# Designing a minibinder against an HK97 gp10 family phage protein

The surface covered by the binder ran across several helices and an exposed strand of the target, an HK97 gp10 family phage protein from Roseobacteraceae. It was largely hydrophobic, with charged residues scattered around it. The 63-residue binder met it with two helices and two strands.

Target sequence: MTQNFAADVRRMTEKAKANMEFVFKASVQDVSELMTRRQPSVKDTGGTFQEGYVPVDEGELINSVEVSVNGAITGQGGNDAPPDFVASLGTLQLGGAAEVVFTAPHARPMEYGFRTRDDNGDADSQYAGGDVDVPGRFFVRNAVQNWGVIVDQNARLFED

Starting binder: MTLLEALNKKYFSMDSRVKTVKNKDGELVDIIVPTIKVNINPDKDQEEFEKTILEIQEELKKQ

The predicted pose of the binder on its target:
């Protein structure tokens, strides 16, 4: 019997902290990728609306993505792409916090939906004519709802 | 459930909120902020964290 019960507990604790930190960082990266996935082209999907995807109109929404770690901005979207989440979340540690933010003014109405009176006749838009309820895209909410699954999937990398 | 899964479930959180900020034009706009954090700092709370690990490990052995 080892006389080093305290050392064994300390070793187990340090391993748990390292594994939790890996899972935390990987899971934040994965949920950020899920949250910022762009709507596939109309050629590939045959449609103009797809829940859970970021609209691609001129890239304004996806280009507005900012990543911060502990209150400091570490990444910014651009060129019709989100930031590199591996790089931008690289300073995230256990005990820290990350935020992934859509800073465009229309982010909230695209996420949750809105009512409009647009009657300009855009045939490619669900917004054509009169009072139109535009359904929410829920790209943030759908990603957040997968947090638990994403965390568990990453944790299983340490099972053998 | 493993020890790691139990620890992550206990200490990780994620939620989203709407935050109002002022843009470069001076207009107030709402942005969506998912916030992801750990509810304990293991370096600051080492003894409590060690105790929690042992308790979870004992509970998992009962299942």
């Amino acid at each position: 019997m080892t006389q080093n019960f305290a050392a064994d507990v300390r070793r187990m604790t340090e391993k748990a902290k390292a594994n939790m930190e890996f899972v935390f960082k990987a899971s934040v990266q994965d949920v950020s990728e899920l949250m910022t996935r762009r709507q596939p082209s109309v050629k590939d999907t045959g449609g103009t609306f797809q829940e859970g995807y970021v609209p691609v109109d001129e890239g304004e929404l996806i280009n507005s993505v900012e990543v911060s770690v502990n209150g400091a901005i570490t990444g910014q979207g651009g060129n019709d792409a989100p930031p590199d989440f591996v790089a931008s979340l690289g300073t995230l540690q256990l005990g820290g916090a990350a935020e992934v933010v859509f800073t465009a003014p229309h982010a909230r109405p695209m996420e949750y939906g809105f009512r409009t009176r647009d009657d300009n006749g855009d045939a490619d838009s669900q917004y054509a004519g009169g009072d139109v309820d535009v359904p929410g895209r829920f790209f943030v909410r759908n990603a957040v709802q997968n947090w638990g699954v994403i965390v568990d999937q990453n944790a299983r990398l340490f099972e053998d | 459930m493993t020890l790691l899964e139990a620890l992550n479930k206990k200490y990780f959180s994620m939620d989203s909120r709407v935050k109002t900020v002022k843009n470069k034009d001076g207009e107030l706009v709402d942005i969506i902020v998912p916030t992801i954090k750990v509810n304990i700092n293991p370096d600051k709370d080492q003894e409590e964290f060690e105790k929690t690990i042992l308790e979870i490990q004992e509970e998992l052995k009962k299942q």

All structures and binding changes here came from computer prediction, not from laboratory measurement. Each mutant was made from the best design so far and compared with it, and every swap was in the binder.

## 1. Glu5→Lys

Glu5→Lys was predicted to leave binding about unchanged. In the binder's first helix, Glu5 had sat near the like-charged target Glu159. Lysine formed a salt bridge with that residue and touched Ala155, but came close to the target's positive Arg156. One repulsion may simply have replaced another, and the swap was not kept.

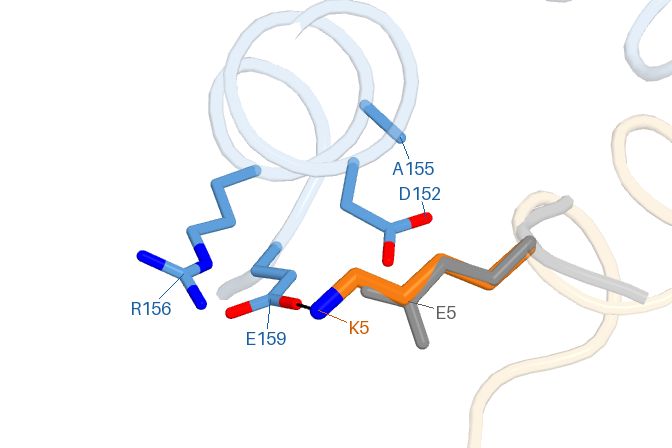
Glu5→Lys near target Asp152, Ala155, Arg156 and Glu159, with the old side chain gray, the new one orange and target residues blue. Only one of the repeated predictions is pictured each time, with dashes for its possible hydrogen bonds; a bond that most other predictions lack is treated as absent in the text.

## 2. Phe12→Tyr + Ile36→Leu

With Phe12→Tyr + Ile36→Leu, the binder was expected to hold the target more loosely. Phe12, in the first strand, had nestled among target Met20, Val23, Phe24, Leu94, Trp147 and Val151. Ile36, in the second, had touched target Phe24, Val28 and Trp147. No reliable pose emerged. Burying a hydroxyl could have been costly, but the two swaps could not be judged separately.

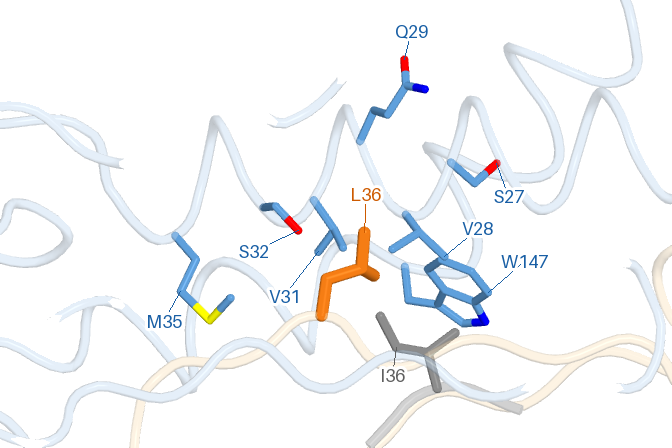
Ile36→Leu, laid onto the earlier design's pose, near target Val28, Val31, Met35 and Trp147.

## 3. Leu7→Phe + Phe12→Asn

What happened with Leu7→Phe + Phe12→Asn was that predicted binding fell sharply. Leu7, in the first helix, had rested on target Met20, as had Phe12. The mutant could not be placed with confidence. A small polar asparagine would fill the hydrophobic site of Phe12 poorly, although the bulkier residue 7 may also have contributed.

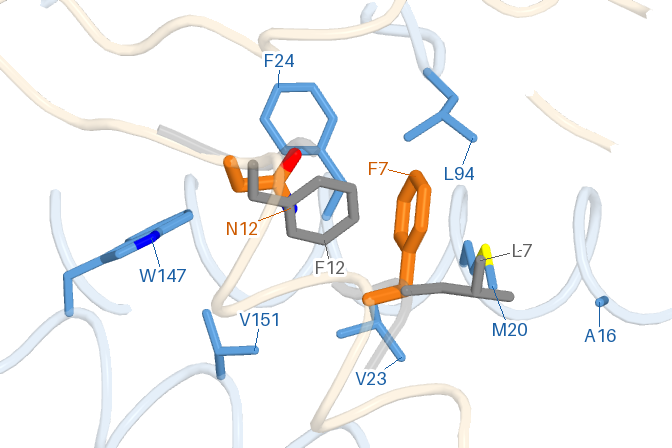
Leu7→Phe + Phe12→Asn with target Met20, Val23, Phe24, Trp147 and Val151.

## 4. Thr35→Leu + Leu54→Val

Following Thr35→Leu + Leu54→Val, modelled binding was essentially unaltered. Thr35, in the second strand, had only grazed target Ala98 and Glu99, whereas leucine lay against Glu99. In the second helix, Val54 retained leucine's contact with target Val9. Elsewhere, binder Val18 and Asp30 lost their packing against target Tyr112 and Arg108, respectively. Small gains and losses may have cancelled, and neither swap was kept.

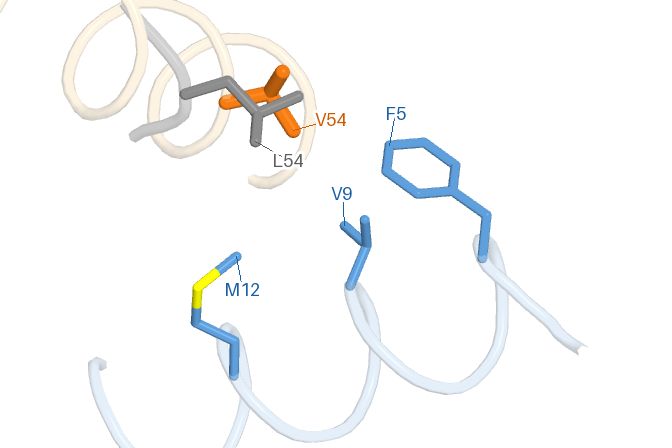
Leu54→Val beside target Phe5, Val9 and Met12.

## 5. Ile32→Leu

The prediction for Ile32→Leu was little change in binding. This second-strand position still touched target Glu111 and Val140 and now reached Tyr112, while binder Val29 lost contact with target Pro105. Either hydrophobic isomer seemed acceptable, and isoleucine stayed.

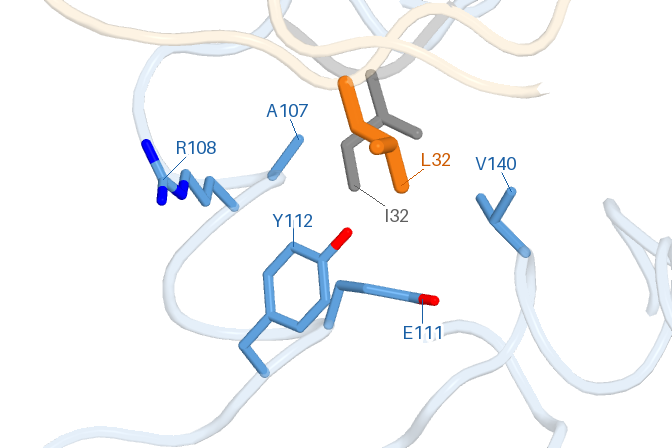
Ile32→Leu among target Ala107, Arg108, Glu111, Tyr112 and Val140.

## 6. Leu4→Arg

As for Leu4→Arg, the binder was predicted to grip the target far more loosely. From the first helix, Leu4 had fitted among target Asn19, Met20, Ala155 and Phe158. Arginine yielded no dependable pose, plausibly because this mostly nonpolar pocket could not accommodate a long, charged side chain.

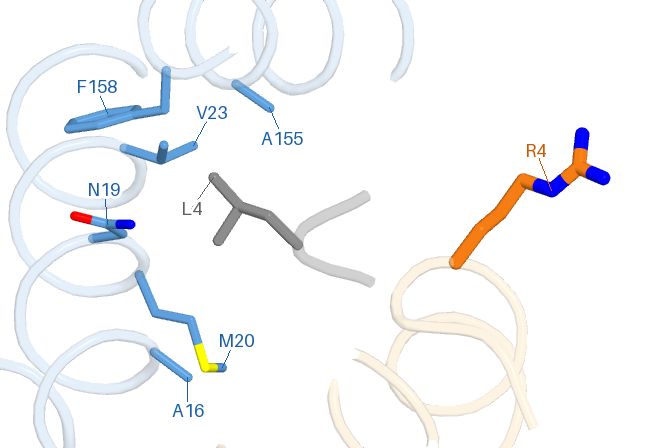
Leu4→Arg, laid onto the earlier design's pose, near target Asn19, Met20, Ala155 and Phe158.

## 7. Ile36→Glu

What Ile36→Glu did to computed binding was to leave it roughly where it was. Glutamate still lay against target Phe24 and Val28, but lost the Trp147 contact and the backbone hydrogen bond to Ala98. Tolerance of a charge suggested that the isoleucine contributed less than its contacts implied. The swap was not adopted.

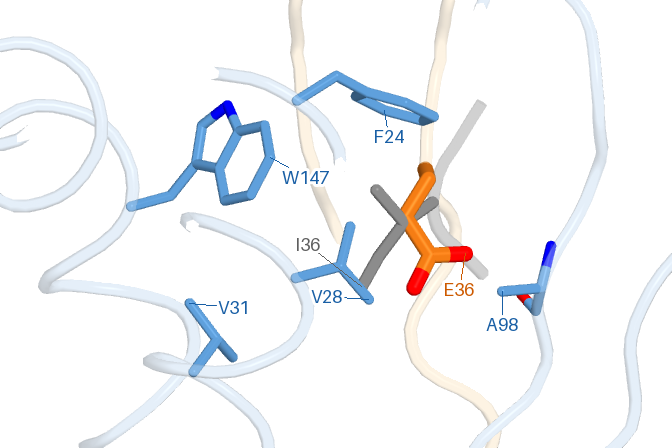
Ile36→Glu with target Phe24, Val28, Val31, Ala98 and Trp147.

## 8. Ser16→Gly

After Ser16→Gly, predicted binding was much the same. Ser16, in the first strand, had just brushed target Val140 and Val144, and glycine made no lasting contact. A salt bridge appeared between binder Lys19 and target Glu99 without evident benefit. The serine seemed dispensable, but remained in the design.

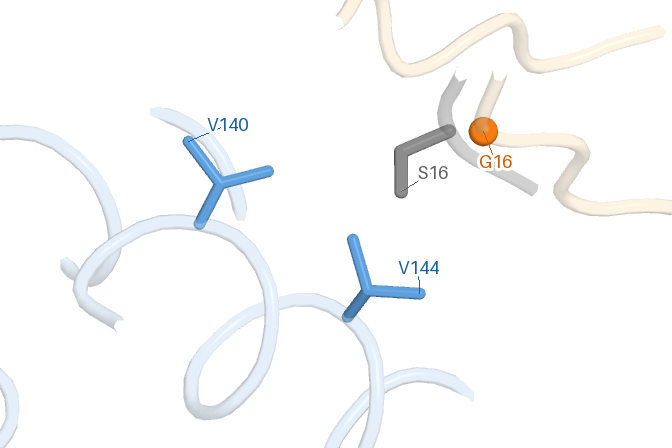
Ser16→Gly near target Val140 and Val144.

## 9. Phe49→Ala

Phe49→Ala was expected to weaken binding greatly. The ring had extended from the second helix across target Thr13, Lys17 and Met20, and without it no convincing pose was found. Threonine and lysine offer nonpolar carbons despite their polar groups, and alanine was probably too short to cover them.

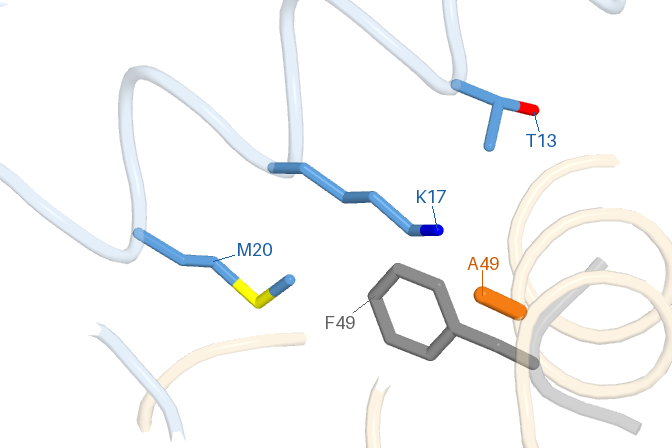
Phe49→Ala facing target Thr13, Lys17 and Met20.

## 10. Leu4→Phe

With Leu4→Phe, the binder was modelled as binding more loosely. Leucine's fit against target Asn19, Met20, Ala155 and Phe158 gave way to an uncertain pose. Since phenylalanine is also hydrophobic, the pocket apparently selected for size and shape as well.

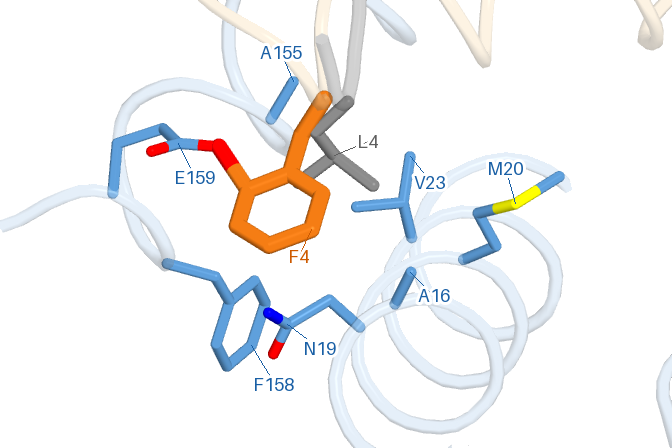
Leu4→Phe among target Ala16, Asn19, Met20, Val23, Ala155 and Phe158.

## 11. Asn39→Asp

What happened with Asn39→Asp was that predicted binding went up. Neither residue, in the loop after the second strand, touched the target consistently, so the contacts did not explain the gain. An effect on loop shape or overall charge was possible. This mutant became the best design so far.

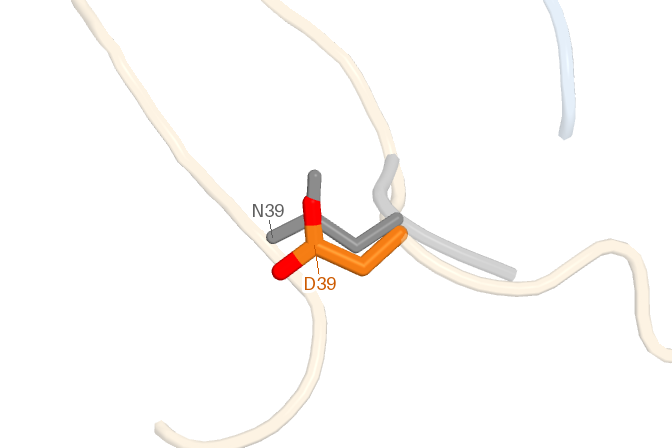
Asn39→Asp, with no target residue close enough to be drawn.

## 12. Ile53→Asp

Following Ile53→Asp, computed binding was sharply reduced. Ile53, in the second helix, had leaned on target Met12 and Thr13, and the mutant had no trustworthy pose. Aspartate is costly to bury and a poor helix former, and either property could have been responsible. Isoleucine was retained.

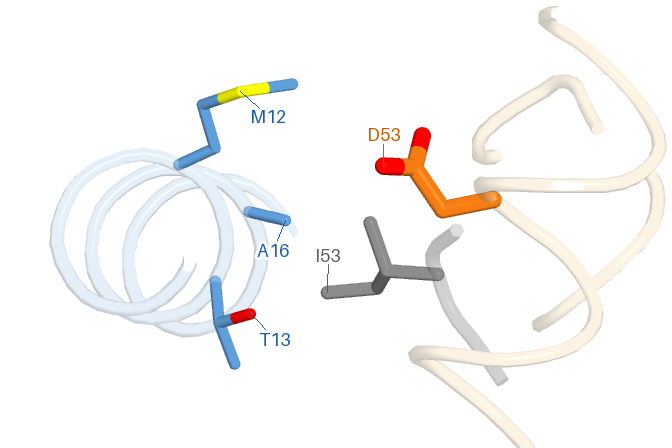
Ile53→Asp beside target Met12, Thr13 and Ala16.

## 13. Ile36→Gly + Asn41→Asp

Ile36→Gly + Asn41→Asp was predicted to strengthen binding. Glycine gave up the contacts with target Phe24, Val28 and Trp147, but restored the backbone hydrogen bond to Ala98, which the best design so far had lacked. Binder Val38 gained another, to target Gly96. In the loop, Asp41 skimmed target Gly95, where asparagine had made no stable contact.

Closer pairing with the target's strand may have outweighed the lost packing, though neither swap could be credited alone. Both were carried forward.

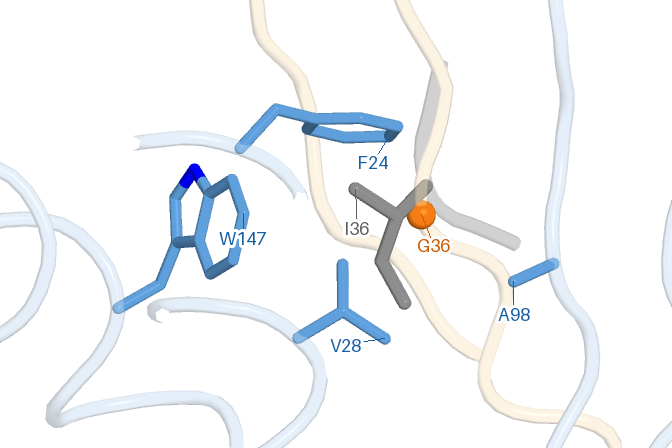
Ile36→Gly with target Phe24, Val28, Ala98 and Trp147.

## 14. Pro34→Thr

As for Pro34→Thr, the binder was predicted to hold the target more tightly. In the second strand, threonine kept proline's contact with target Met35 and its backbone hydrogen bond to Val100, but no longer packed against Val100 or Val140. Binder Ile32 gained a backbone hydrogen bond to target Phe102 and traded Tyr112 for Ala107. Binder Met14 reached target Val28, while binder Val29 left target Pro105.

Proline lacks a backbone NH and tends to distort strands, whereas threonine suits them, so more regular pairing was a likely explanation. The swap was kept.

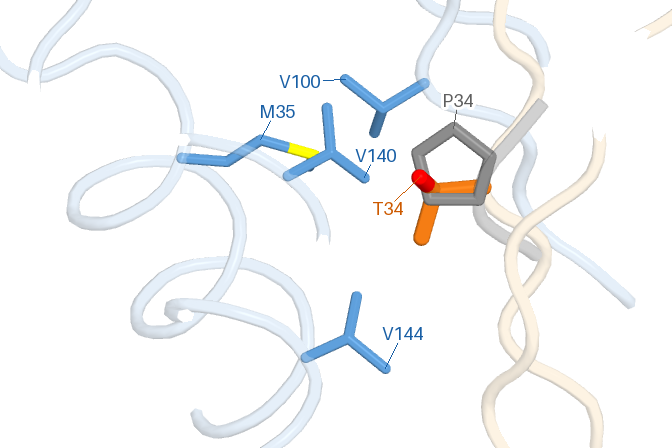
Pro34→Thr near target Met35, Val100, Val140 and Val144.

## 15. Leu7→His

What Leu7→His did to modelled binding was to lower it steeply. Histidine lost leucine's contact with target Met20. Binder Phe12 also slipped from target Val151, and binder Met14 from target Val28 and Val144. New contacts, from binder Thr2 to target Glu159 and binder Phe49 to target Ala16, did not compensate. Leu7 seemed to help seat the surrounding hydrophobic cluster, and it stayed.

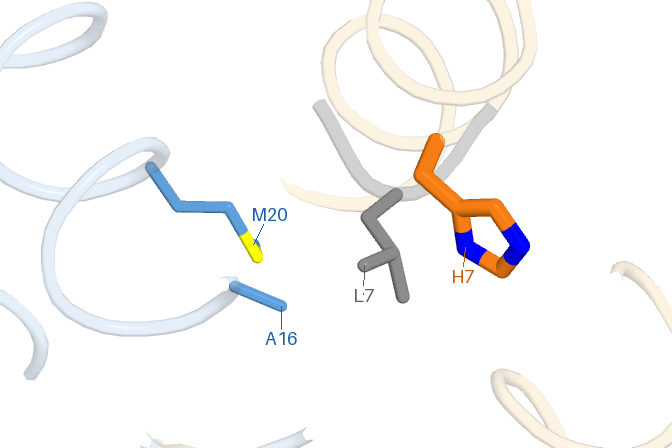
Leu7→His beside target Ala16 and Met20.

## 16. Leu4→Phe + Leu7→Gln

Following Leu4→Phe + Leu7→Gln, predicted binding was greatly reduced. Phe4 touched target Ala16, Asn19 and Phe158 but lost Met20 and Ala155. Gln7 still reached target Met20, though with a more polar side chain, and binder Val38 lost its backbone hydrogen bond to target Gly96. Leu4→Phe alone had been unfavorable in an earlier design, while glutamine's share remained uncertain. Neither swap was kept.

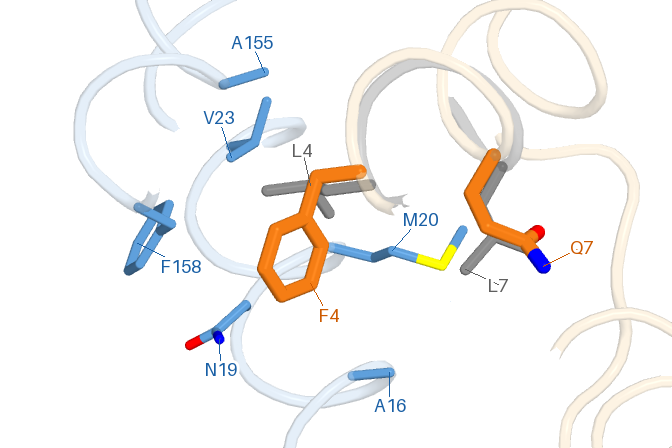
Leu4→Phe + Leu7→Gln among target Ala16, Asn19, Met20, Val23, Ala155 and Phe158.

## The best design and what the target favored

Mutant 14 was the best overall, carrying Pro34→Thr + Ile36→Gly + Asn39→Asp + Asn41→Asp. It was predicted to bind far better than the starting design, with a confidently modelled interface.

Final binder: MTLLEALNKKYFSMDSRVKTVKNKDGELVDIIVTTGKVDIDPDKDQEEFEKTILEIQEELKKQ

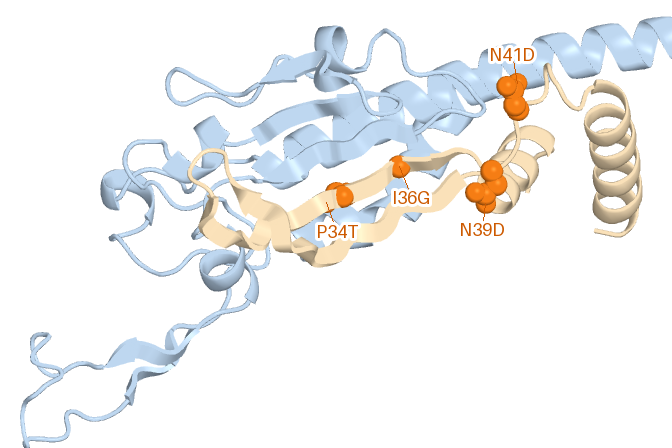
The final complex, with the target pale blue, the binder pale orange and side chains that differ from the start as orange spheres.

The predictions favored well-fitted hydrophobic side chains against the target's helices. Binder Leu4, Leu7 and Phe49 converged on target Met20, Ile53 covered target Met12 and Thr13, and each suffered when replaced alone. Phe12 also appeared to be an anchor, although it was changed only in pairs.

Along the target's strand, the predictions favored backbone pairing. Binder Ile32, Thr34, Gly36, Val38 and Ile40 hydrogen-bonded to target Phe102, Val100, Ala98, Gly96 and Gly95, respectively. Threonine was preferred to proline at 34, and position 36 needed no large side chain, at least alongside Asp41. Aspartate was favored at 39 for reasons that remained unclear, while the swaps tried at 5, 16, 32, 35 and 54 made little difference.

The changes to avoid, according to the predictions, were a charge at binder position 4 or 53, an aromatic ring at 4, histidine at 7, loss of the ring at 49 and, less certainly, polar groups at 12.